The target was immunity protein Imm1 from Intrasporangiaceae, or possibly one domain of it.

Target sequence: MGETWSMLDDERTLDGTEAAALVSAHVDGGRLTTYFQSDRGRLLTVVSNGVRAMVVLMDGAGDAGEHAVSPGAAGSSDGYVLENGQVDTYEDSDTIPLADAVAAVRSIIDDGGPPSGASWSVDR

Starting minibinder: MTEKIRKEAAELYDKVRDENPGLTPMEVIEKASEEFKKKVGDIDKKELVAFLSSFSWLKKRRR

Predicted structure:
């Protein structure tokens, strides 16, 4: 309640709609990673391959955190480009469709947590 | 932090972890952050630690 969020390298506060739009615009423009931080020290990370995303929420630096999952999904997808240029492959069960990632970003920032019914793994 | 700076910080993280296999992830993050700030100079350490924490998490997921 009262938690404020911004992109990691920007001081301007964002609401969930603005942050969700930024993730979509970044992916559309070829920027596959987006990082947010809150004034309470939480970190929200999105890494996409253009169709799916790894979405990670951490309570602070060094926190093992939690990540969005797709229970029952089989197989893996590649194309997740990290900041050092490394191209990763993630299991589809450890990622979610990009549209769902965009919705999760909006919900975490506006409401403090993922949408009702979303599946997340606590990774601590 | 620009894309170039994030790339350089991530590469330093990898180097520090490889050179110091006994360190915990948080110790690697702190050491890499200190070394990178000395190199670049004009970076908020808290922002750097936050970025490296996220990067460290992603490194753990790949095999």

Nothing was measured in the lab: all structures were computed, and every effect was judged by prediction.

## Candidate 1

The binder replacements R6Y, F51H and S53L were predicted to be strongly deleterious compared with the starting design. In helix 1, R6 had formed salt bridges with target D9 and E83. In helix 3, F51 had rested against target L8, Y35 and E83, while S53 hydrogen-bonded to the backbone of target G62. The candidate could not be docked reliably, so its new contacts were unknown.

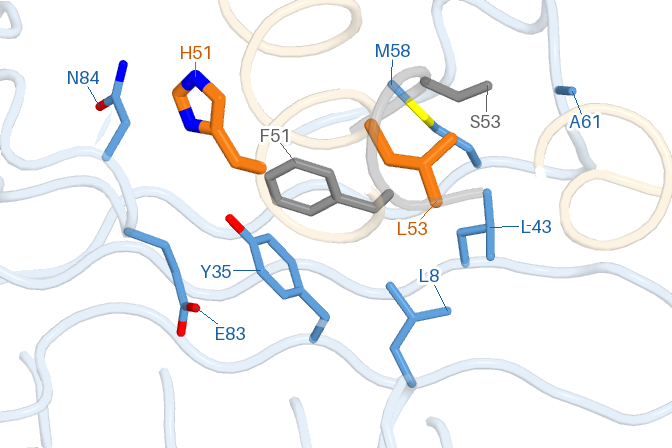
S53L and F51H near target L8, Y35, M58 and A61, with old side chains gray, new ones orange and target residues blue. Throughout, dashed lines are the polar contacts of just the one model drawn; the text follows the consensus of the predictions, so the two can differ.

## Candidate 2

R6I, S53V and F55R underperformed badly in silico. Binder F55, in helix 3, had lain against target L82 and N84. No dependable complex emerged, but placing a charge beside leucine, removing the R6 salt bridges or losing the S53 hydroxyl could each have contributed.

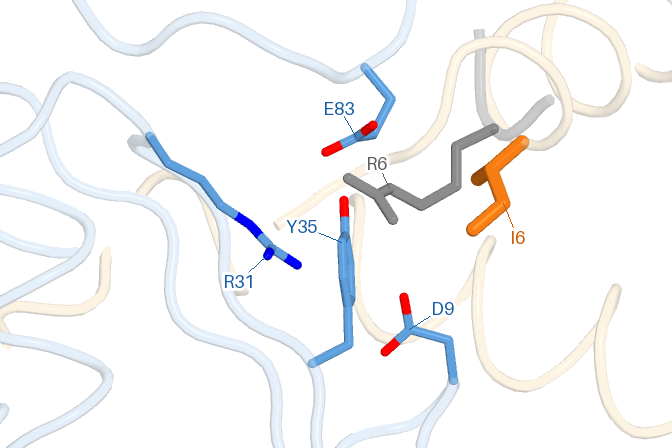
R6I, laid onto the earlier pose, near target D9, R31, Y35 and E83.

## Candidate 3

For A50K with R61D, both in helix 3, the predicted effect was sharply negative. Binder A50 had touched target L43, and R61 had reached target M54 and Y90. The binding mode became uncertain. Lysine may have crowded a nonpolar spot, while aspartate offered a short, negative side chain to an already acidic target.

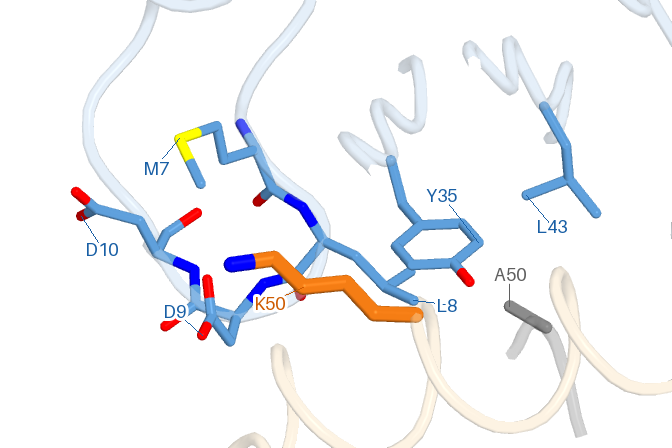
A50K, laid onto the earlier pose, near target L8, D9, Y35 and L43.

## Candidate 4

With M26F, F51V and R61Y, the design was expected to be a much weaker binder. M26, in helix 2, had only grazed target G62, so the larger losses were plausibly the F51 ring and the flexible, positive R61. Without a trustworthy placement, these could not be separated.

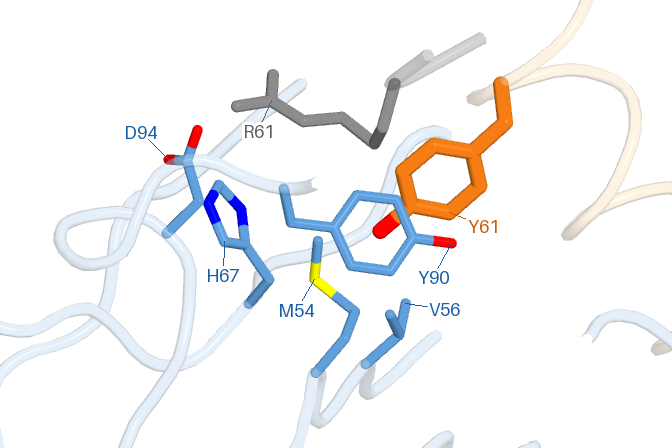
R61Y, laid onto the earlier pose, near target M54, H67, Y90 and D94.

## Candidate 5

E47S and S53D, both in helix 3, were predicted to be highly deleterious, and no arrangement was convincing. Binder E47 had leaned on target L8. Aspartate at 53 probably could not donate serine's hydrogen bond to target G62, a shortcoming shared with leucine and valine. The starting design remained the best so far.

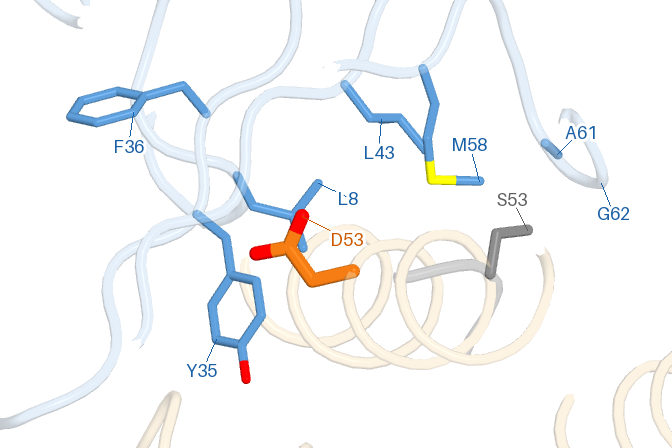
S53D, laid onto the earlier pose, near target M58, A61 and G62.

## Candidate 6

R6Y with P25S outperformed the starting design by a wide margin in silico. Y6 gave up arginine's salt bridges and lay against target E83 and N84, also ending a like-charge approach to target R31. S25, in helix 2, just brushed target G62, where proline had made no lasting contact.

Binder E3 and K7 now met target N84, while D14 lost its hydrogen bond there and F55 lost its contacts. Tyrosine's flat ring may have suited this rearranged fit, although R6Y had also been in candidate 1 and neither replacement was tested alone. Both were carried forward.

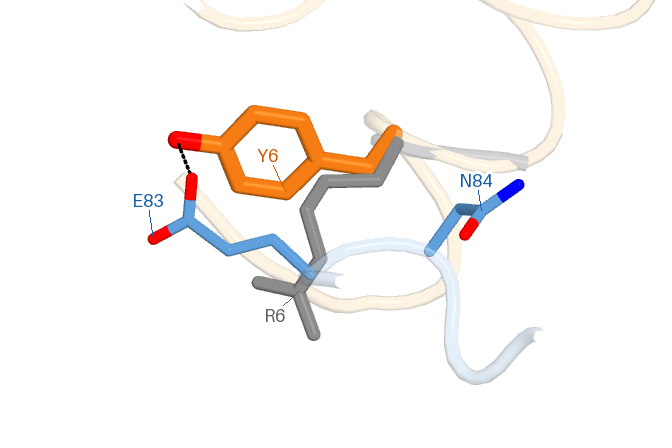
R6Y beside target E83 and N84, with the old binder laid onto the new pose.

## Candidate 7

The predicted effect of I29A and W57F was strongly negative relative to the new best design. I29, in helix 2, had scarcely reached target G62. W57, in helix 3, had nestled among target M54, V56, M58, A64 and H67 and hydrogen-bonded to the A64 backbone. The new complex was unreliable, but phenylalanine's smaller ring and lack of a donor offered a likely explanation.

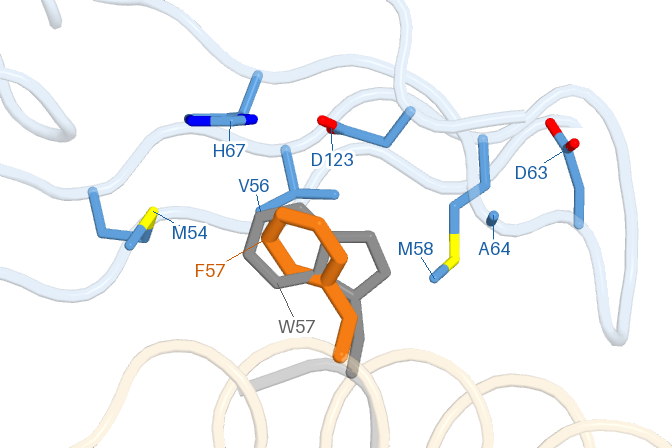
W57F among target M54, V56, M58, A64 and H67.

## Candidate 8

A10R in helix 1 and K46R in helix 3 were expected to yield a far weaker binder. A10 had made only glancing contact with target N84, and K46 with target L8 and Q37. These marginal contacts did not explain the result, and no credible docking was found.

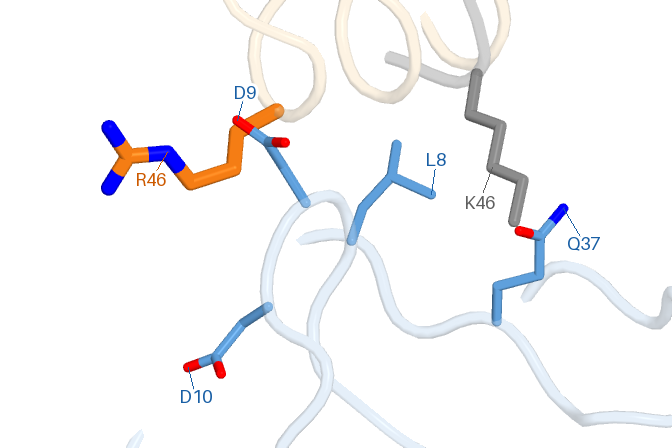
K46R, laid onto the earlier pose, near target L8, D9, D10 and Q37.

## Candidate 9

Together, I29V, E47M and K60R underperformed severely in silico. M47 touched target L8 and removed a negative charge near target D9, while V29 and R60, the latter in helix 3, made no persistent target contact. Binder K7 and F51 lost target N84 as A10 gained it. This reshuffling did not clearly account for so large a drop.

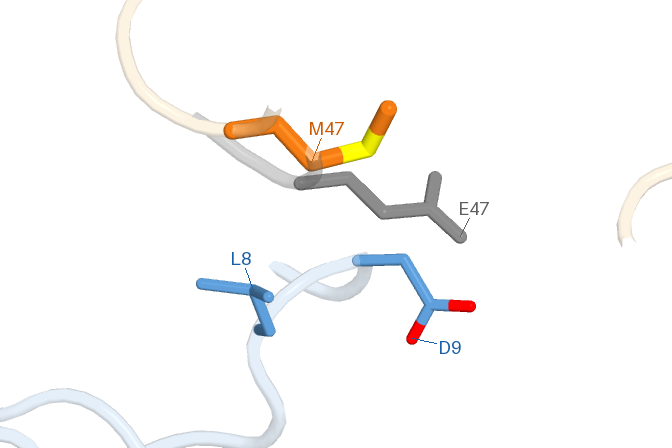
E47M beside target L8 and D9.

## Candidate 10

E3Q, M26E and S54F were predicted to be beneficial. In helix 3, S54 had touched target Y35 and hydrogen-bonded to target T45. F54 instead spread across target T45, V47, M54, V56 and L82, a largely hydrophobic patch on the strands. Q3, in helix 1, kept its contacts with target N84 and G85, and E26 settled against target A61.

Binder K60 also gained a hydrogen bond to the target G62 backbone, while L58 lost target M54 and L82. Burying the new ring was the most plausible source of the gain, though it was not isolated. All three replacements entered the best design so far.

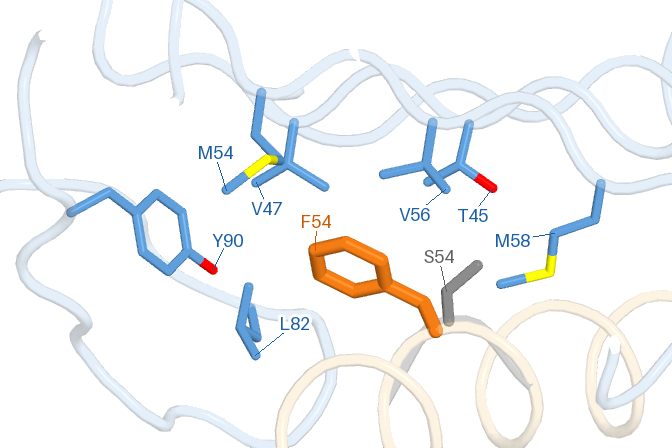
S54F against target T45, V47, M54, V56 and L82.

## Candidate 11

E47M with L58A was predicted to be neutral and was not kept. M47 reached target L8, D9 and Y35 without glutamate's charge repulsion. A58, in helix 3, still touched target Y90, suggesting that leucine's bulk was dispensable with F54 present. Binder R61 gained target M54 and Y90, but K60 lost its hydrogen bond and E26 left target A61, perhaps offsetting the gains.

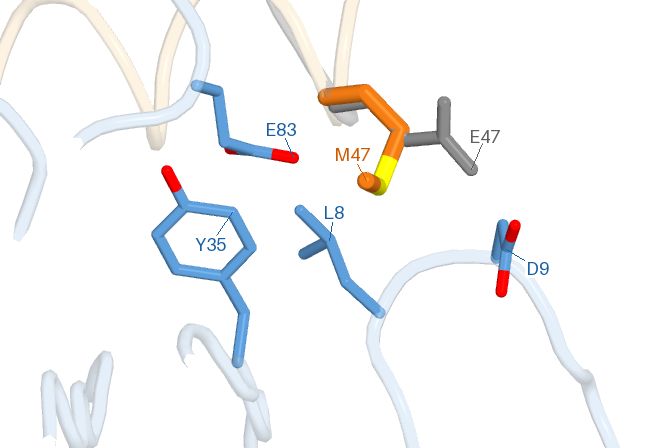
E47M near target L8, D9, Y35 and E83.

## Candidate 12

Pairing W57F with K60R had a large negative predicted effect. F57 retained target M54, V56, M58 and H67 but lost A64, including the backbone hydrogen bond. R60 touched target A64 but gave up lysine's bond to target G62. Losing both links to this target loop probably loosened the fit.

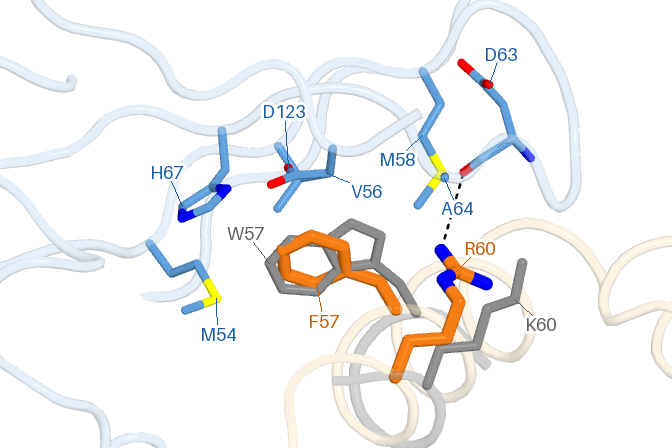
W57F and K60R near target M58, D63, A64 and H67.

## Candidate 13

W57F and R62Q were expected to make a weaker binder. F57 again lacked the bond to target A64. In the binder's terminal loop, Q62 lost arginine's salt bridge with target D88 and found no stable partner. Every candidate carrying W57F had fallen behind, suggesting that the indole NH mattered alongside the ring.

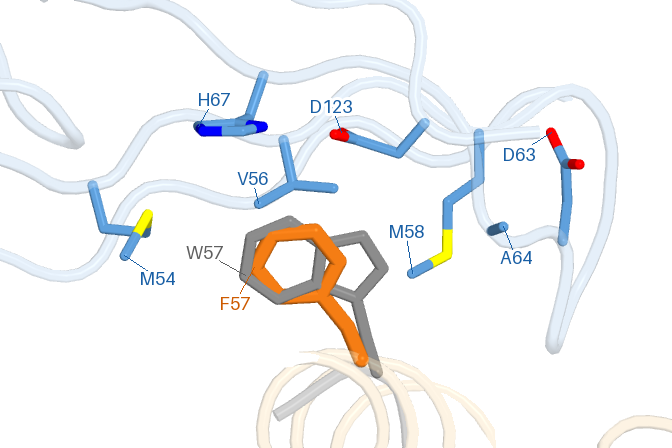
W57F near target M54, V56, M58, A64 and H67.

## Candidate 14

The combination of I29V, E47M and R62Q underperformed in silico. V29 met target G62 and M47 lay against target L8 and Y35, but the salt bridge to target D88 disappeared again. Binder S25 took over from K60 in bonding to the target G62 backbone, and E26 approached the like-charged target D63. Poorer charge pairing may have outweighed the added nonpolar contact.

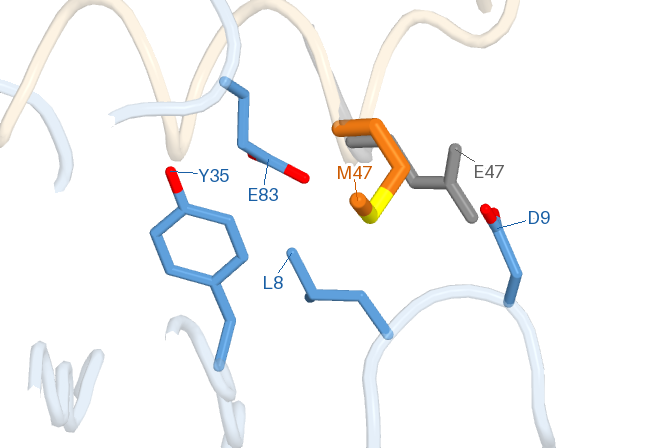
E47M beside target L8, D9, Y35 and E83.

## Candidate 15

V49L with L58A, both in helix 3, was predicted to be beneficial. L49 only skimmed target A61, as valine had, and A58 kept its contact with target Y90. Binder S53 gained target A61, R61 gained target M54, and R62 lay closer against target D88, although K60 lost its hydrogen bond and E26 left target A61.

A smaller residue at 58 may have let the helix settle. Since L58A had been neutral alongside E47M, however, the gain could not be assigned to it alone. This became the best design so far.

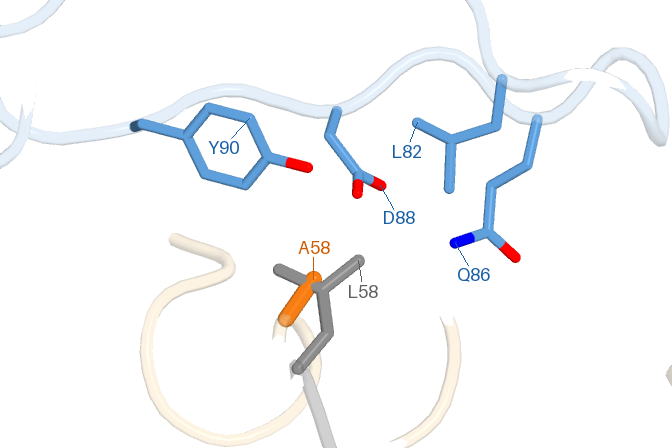
L58A near target L82, Q86, D88 and Y90.

## Candidate 16

K46I and A58Y were predicted to be strongly deleterious, leaving the complex poorly defined. Binder K46 had rested against target D9, whose charge suited lysine better than isoleucine. Tyrosine may also have been too large beside target Y90, where both leucine and alanine had fitted.

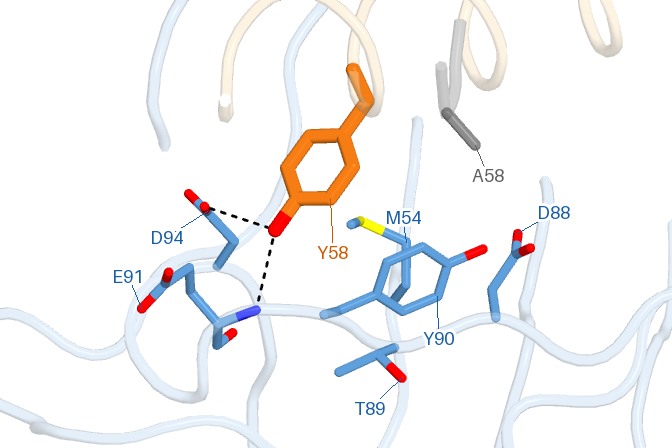
A58Y near target M54, D88, Y90 and D94.

## What the predictions favor

Candidate 15 was the best overall, carrying E3Q, R6Y, P25S, M26E, V49L, S54F and L58A. It far outperformed the starting design in silico, with a confidently modelled interface.

Final sequence: MTQKIYKEAAELYDKVRDENPGLTSEEVIEKASEEFKKKVGDIDKKELLAFLSFFSWAKKRRR

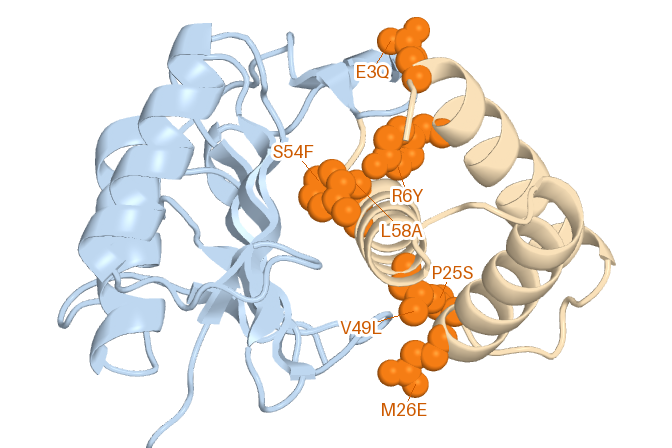
The final complex, with the target pale blue, the binder pale orange and the replaced side chains as orange spheres.

Because replacements always came in groups, the preferences at single positions were inferences. The predictions favored an aromatic center on binder helix 3: F54 on the hydrophobic patch around target V47, M54, V56 and L82, and W57 beside it, bonded to the target A64 backbone. Small binder residues suited the flanks, with A50 against target Y35 and L43, S53 bonding to the target G62 backbone, and A58 against target Y90.

At the edges, the favored design placed binder Y6 and F51 against target E83 and N84, with Y6 hydrogen-bonding to E83 and Q3 and K7 also meeting N84. Positive binder residues faced target acids: K46 lay by D9, while R61 and R62 formed salt bridges with D123 and D88, respectively.

The predictions argued against large side chains at binder position 50, tyrosine at 58, losing the phenylalanine at 51, the serine at 53 or the tryptophan at 57, and removing the positive charge at 46, 61 or 62.